The starting design is an 85-residue minibinder that lies against a putative restriction endonuclease domain-containing protein from Thermus, with a strand at the centre of the interface flanked by two helices.

Target: MFGVRSRSQGLEELREKAAWYLANGVRLVVLLDPYLHRVEVFRPGGVEGHQGPERVPLDPELPGFVLETRGLFLP

Starting binder: MKNKKYKYFLNVESADGSEIYYKEFDSLEELIEFFKEVLEEIKEEIKEGKKFQFINVRIFLLDEENATEKYEELRKKAREKFYGN

All structures and effects on binding described here are computed predictions, not measurements.

The binder's third strand pairs with the target backbone, with I55, V57 and I59 making hydrogen bonds along the stretch from target R27 to L32. Its first helix lays I32, F35, L39, I42 and I46 over a hydrophobic surface that includes target L62, F65 and L72. Its second helix meets the target helix bearing K17, W20 and Y21. Each trial modifies the best design so far, called the reference.

## Trial 1: L61H, R75M and F82L

Relative to the reference, L61H, R75M and F82L together weaken the predicted association. On the third strand, H61 keeps the contact with target R27 and adds a hydrogen bond. In the second helix, M75 only grazes target Y21, as the arginine did, while L82 retains target K17 but loses E16 and W20. Contacts also disappear elsewhere, including that of binder F52 with target P34. Lost packing may outweigh the new hydrogen bond, though no single replacement can be blamed.

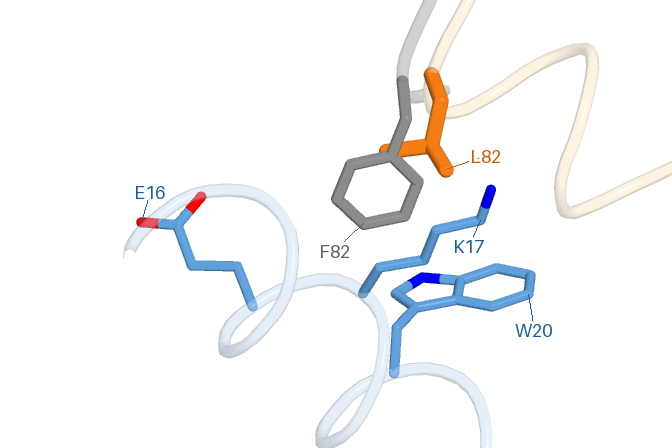
F82L beside target E16, K17 and W20, with the old side chain gray, the new one orange and target residues blue. Each close-up shows one of several predicted models, with close polar atoms joined by dashes; the description keeps to bonds found in a majority of the models.

## Trial 2: A78G

The A78G variant keeps its predicted affinity, and the reference stands. The alanine, in the second helix, rests against target W20 and Y21, which glycine hardly reaches. Binder F54 also loses some contacts, yet neither loss appears to matter much.

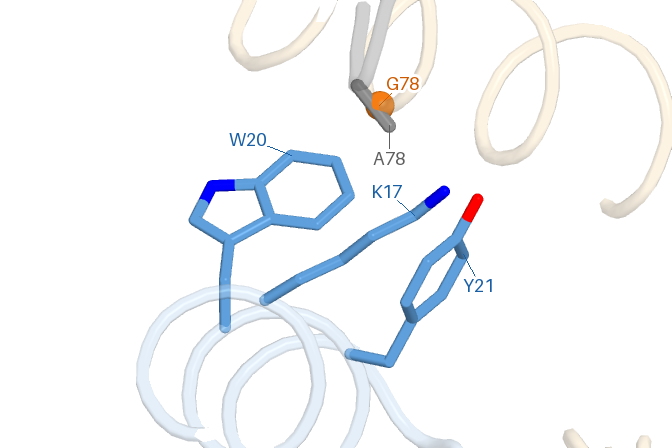
A78G with target K17, W20 and Y21.

## Trial 3: F54I, N56E and L74I

F54I, N56E and L74I are predicted to make the binder superior to the reference, and all three are carried forward. In the loop before the third strand, I54 keeps target L14 and D33 but gives up the phenylalanine's contacts with R7, L11 and L32. On the strand, E56 still touches target L31 and gains a salt bridge to K17. In the second helix, position 74 shifts from target N24 to W20 and Y21.

The salt bridge is an attractive explanation, because target K17 lies close to binder R58 and a carboxylate could ease the repulsion between them. The replacements arrive together, however, so the credit cannot be divided.

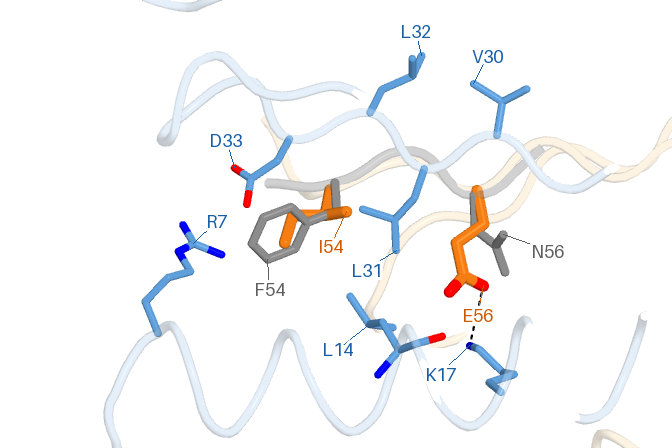
F54I and N56E among target residues including L14, K17, L31 and D33.

## Trial 4: K77E

Under K77E, the computed affinity does not move, and lysine stays. Either side chain leans from the second helix onto target W20, suggesting that this contact depends on the aliphatic stem more than the terminal charge.

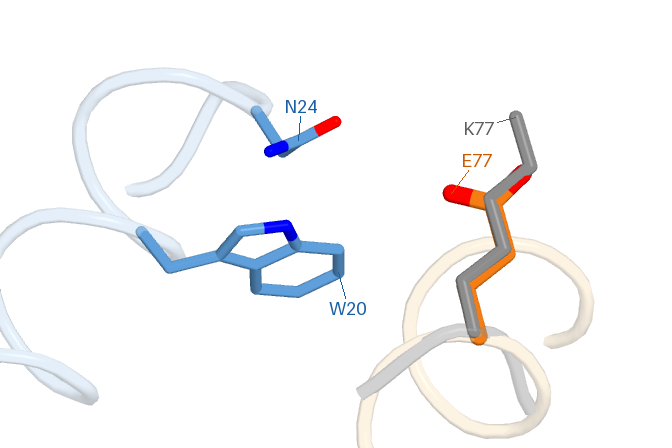
K77E near target W20 and N24.

## Trial 5: L31S, K43E and I59H

Introduced together, L31S, K43E and I59H compromise the predicted affinity. In the first helix, S31 loses a marginal contact with target L62, and E43 keeps target G71 but lets go of L72. On the strand, H59 still reaches target L62 and bonds to the backbone of L28, but loses the packing against that leucine and the backbone bond to R27. Polar groups probably suit this hydrophobic surface poorly, although their individual costs are unresolved.

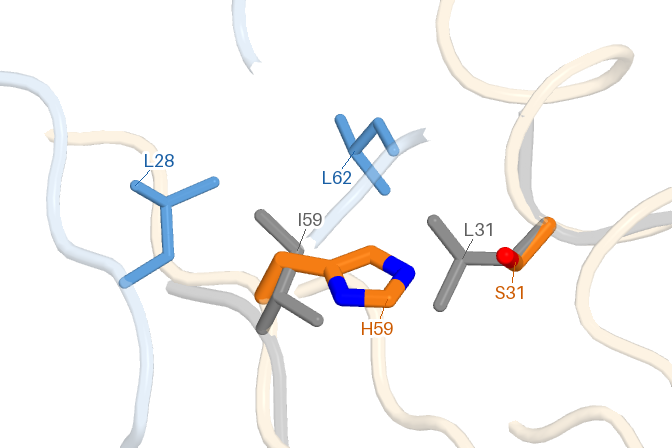
I59H and L31S with target L28 and L62.

## Trial 6: K43Y

The binder carrying K43Y underperforms the reference in modelled binding. Like glutamate, tyrosine touches target G71 without retaining L72. Lysine's flexible chain may fit better against that leucine, or its positive charge may help, since both replacements remove it.

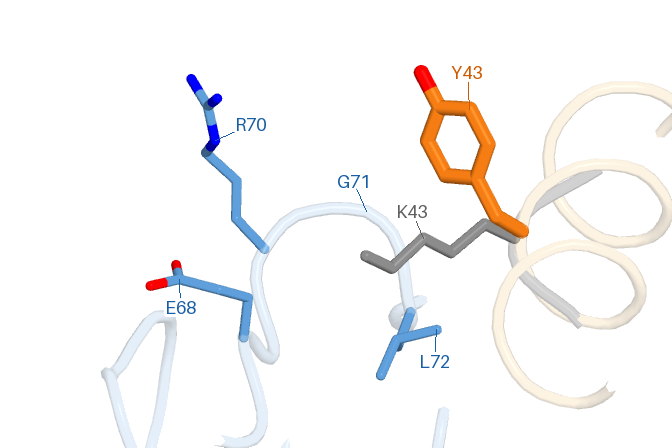
K43Y beside target E68, R70, G71 and L72.

## Trial 7: I59L

I59L does not alter the predicted association and is not retained. Leucine preserves the backbone bonds to target R27 and L28 and the side-chain contacts with L28 and L62, while also reaching E61. An aliphatic residue of this size seems to serve with either branching pattern.

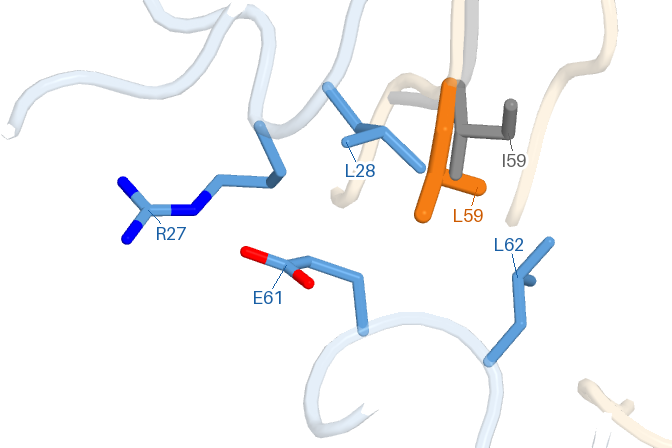
I59L with target R27, L28, E61 and L62.

## Trial 8: V57I

The V57I variant holds its computed affinity, so valine remains. Both residues bond to target V30 through the backbone, an interaction that an extra carbon in the side chain need not disturb. Binder I42 regains a contact with target L32, without evident benefit.

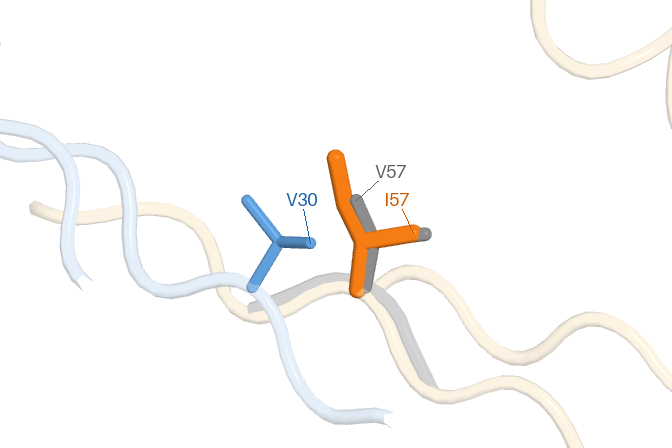
V57I opposite target V30.

## Trial 9: K81L

K81L leaves predicted binding on par with the reference, which is kept. Leucine lies against target W20 as lysine does, so nonpolar carbon at this point in the second helix may be all the indole ring requires.

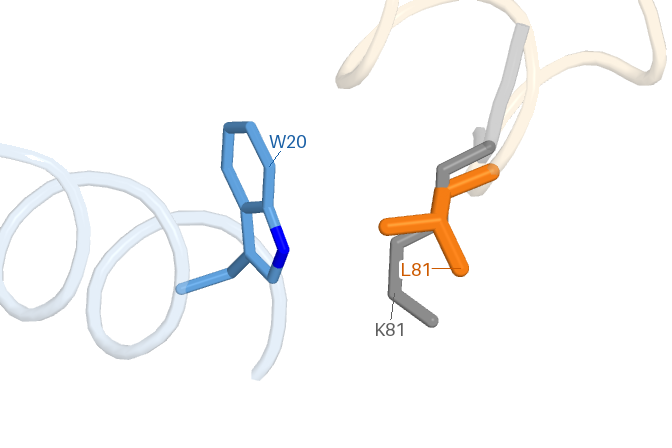
K81L beside target W20.

## Trial 10: F82W

Under F82W, the modelled affinity stays level, and the replacement is set aside. The larger ring keeps target K17 and W20 and extends to target E13 and E16. Binder A15 gains a backbone hydrogen bond to target Q9, which binder Y83 now touches too. The contacts do not explain why this broader footprint brings no gain.

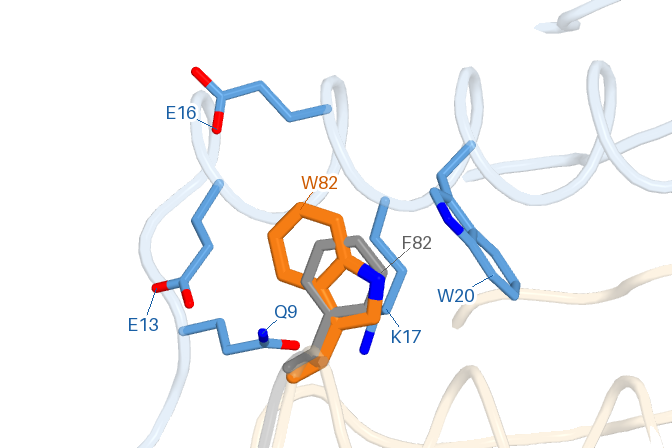
F82W with target Q9, E13, E16, K17 and W20.

## Trial 11: L28F, I54L and L61G

Combining L28F, I54L and L61G gives a lower predicted affinity. F28, in the first helix, meets target P63 as leucine did, and L54 adds target L11 to its existing neighbours. G61 all but loses target R27, and binder F52 comes away from target P34. Glycine is a plausible culprit, since it removes a side chain and favors strands poorly, but it is not tested alone.

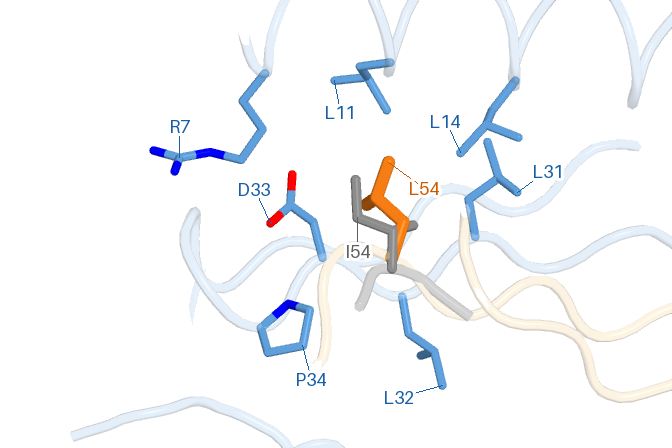
I54L among target residues including L11, L14, D33 and P34.

## Trial 12: L61I

With L61I, the binder outperforms the reference in predicted binding and takes its place. Both side chains rest against target R27, and the only other change is a lost contact between binder F60 and target Y21, so the contacts offer no clear explanation. Isoleucine's beta branching may help hold the third strand in its pairing conformation.

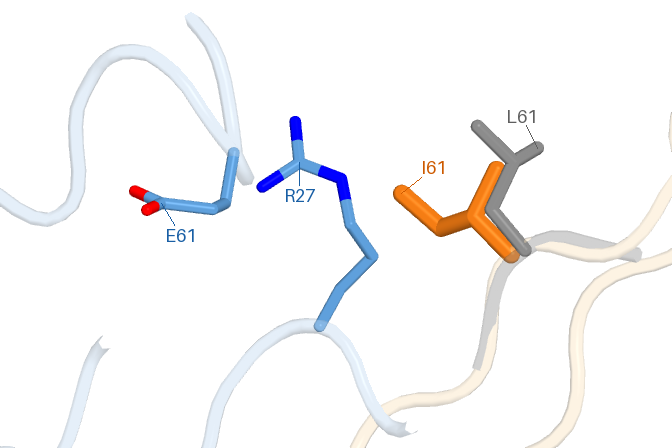
L61I beside target R27 and E61.

## Trial 13: F60Y

Relative to the new reference, F60Y leaves the computed association unchanged and is not adopted. Either ring on this strand position contacts target V26, and the added hydroxyl finds no evident partner on the target.

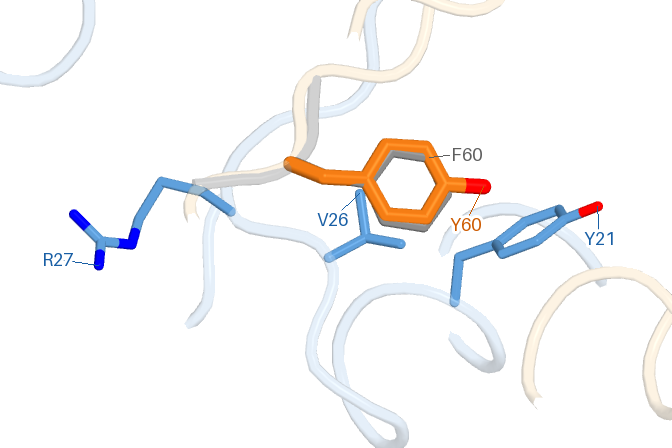
F60Y with target Y21, V26 and R27.

## Trial 14: A78G

Made on the current reference, the A78G variant again keeps its predicted affinity. Contact with target W20 and Y21 fades as before. Alanine stays, but its methyl group looks dispensable in both backgrounds.

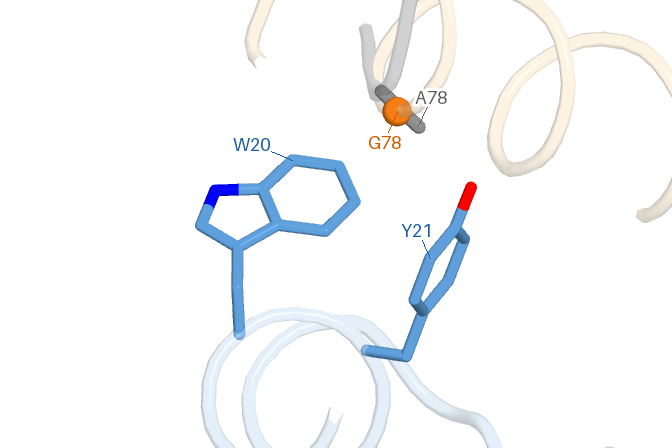
A78G facing target W20 and Y21.

## Trial 15: F52M, I74H and K81R

F52M, I74H and K81R are expected to leave binding on par with the reference, and none is carried forward. In the loop, M52 preserves the contact with target P34 and the backbone hydrogen bond to Y35, and also reaches target L74. H74 keeps target Y21, R81 keeps target W20, and binder K77 gains a hydrogen bond to target N24. These sites appear tolerant, although opposing effects could be cancelling.

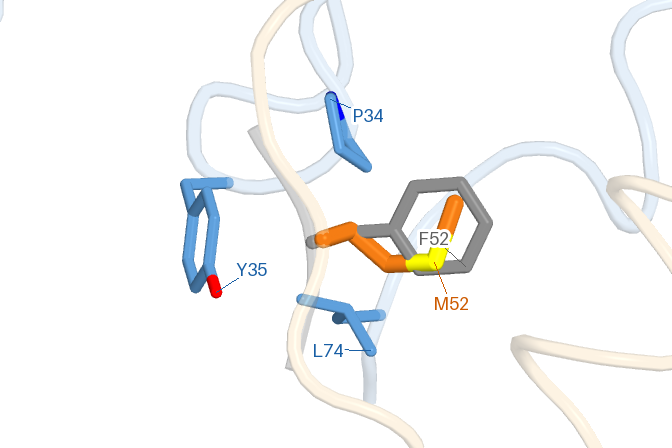
F52M near target P34, Y35 and L74.

## Trial 16: K36Y

Under K36Y, the predicted affinity moves downward. Tyrosine maintains the first helix's contact with target F65 and adds a hydrogen bond to the backbone of V66, so the contacts do not account for the decline. The rigid ring or the lost charge may cost more than the bond returns.

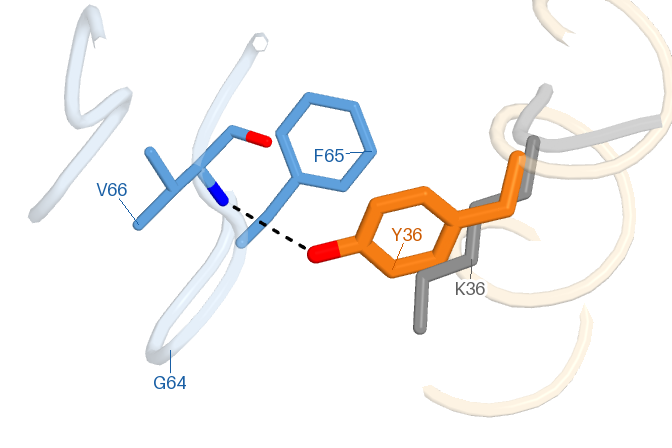
K36Y beside target G64, F65 and V66.

## Trial 17: L31F

Introduced alone, L31F compromises the modelled affinity. The ring makes full contact with target L62, which leucine only brushes, but neighbouring binder I32 loses its own hold on that residue. The extra bulk may disturb the seating of the first helix, despite contacts gained elsewhere.

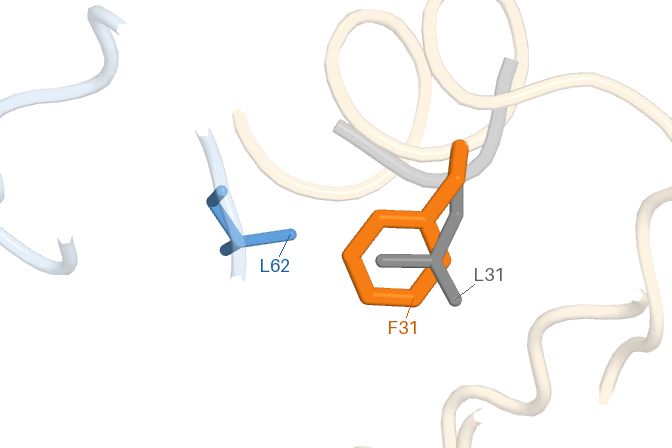
L31F next to target L62.

## Trial 18: E64A

The binder carrying E64A matches the reference in predicted binding, and glutamate stays. This position lies in the loop after the third strand, where neither residue makes a lasting contact with the target.

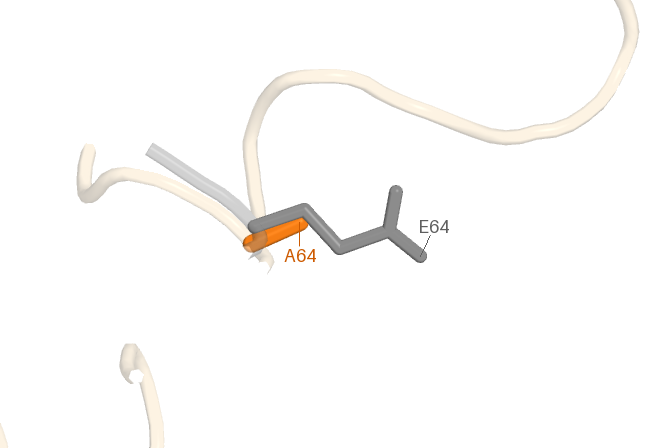
E64A, with no target residue near enough to be drawn.

## The final design and what the target wants

The best design comes from trial 12 and carries F54I, N56E, L61I and L74I. Its predicted binding is far better than that of the starting design, and its interface is modelled with confidence.

Final binder: MKNKKYKYFLNVESADGSEIYYKEFDSLEELIEFFKEVLEEIKEEIKEGKKFQIIEVRIFILDEENATEKYEEIRKKAREKFYGN

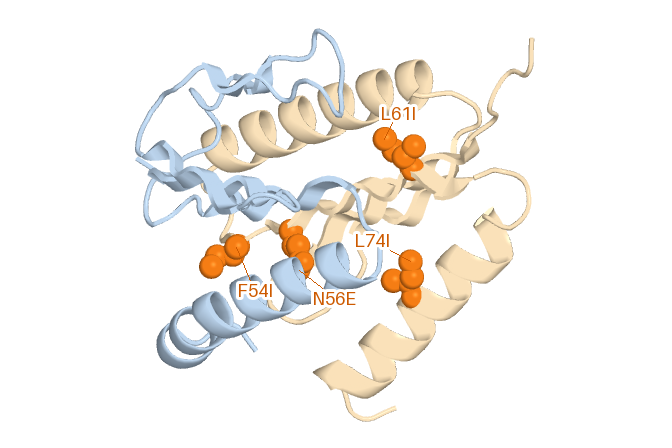
The final complex, with the target pale blue, the binder pale orange and side chains that differ from the start as orange spheres.

The predictions favor a central strand that pairs with target R27 to L32 through binder positions 55, 57 and 59. Isoleucine or leucine suits position 59, and isoleucine is preferred at 61, the only gain traced to a single replacement. They also favor the combination of I54, E56 and I74, in which E56 joins binder E13 in pairing with target K17.

Along the first helix, the favored design keeps hydrophobic residues at 32, 35, 39, 42 and 46 over the target surface around L62, F65 and L72, with leucine at 31 and lysines at 36 and 43. Binder position 52 is probably best kept against target P34, since each variant that loses this contact fares worse, though each carries several replacements. The second helix is more forgiving, accepting different long side chains at 77 and 81 and either phenylalanine or tryptophan at 82 against target W20.

The predictions argue against phenylalanine at binder position 31 and tyrosine at 36 or 43. Less certainly, they disfavor polar replacements at 31 and 59, glutamate at 43, histidine or glycine at 61, and leucine at 82. An added contact or hydrogen bond is, by itself, a poor guide to predicted affinity for this target.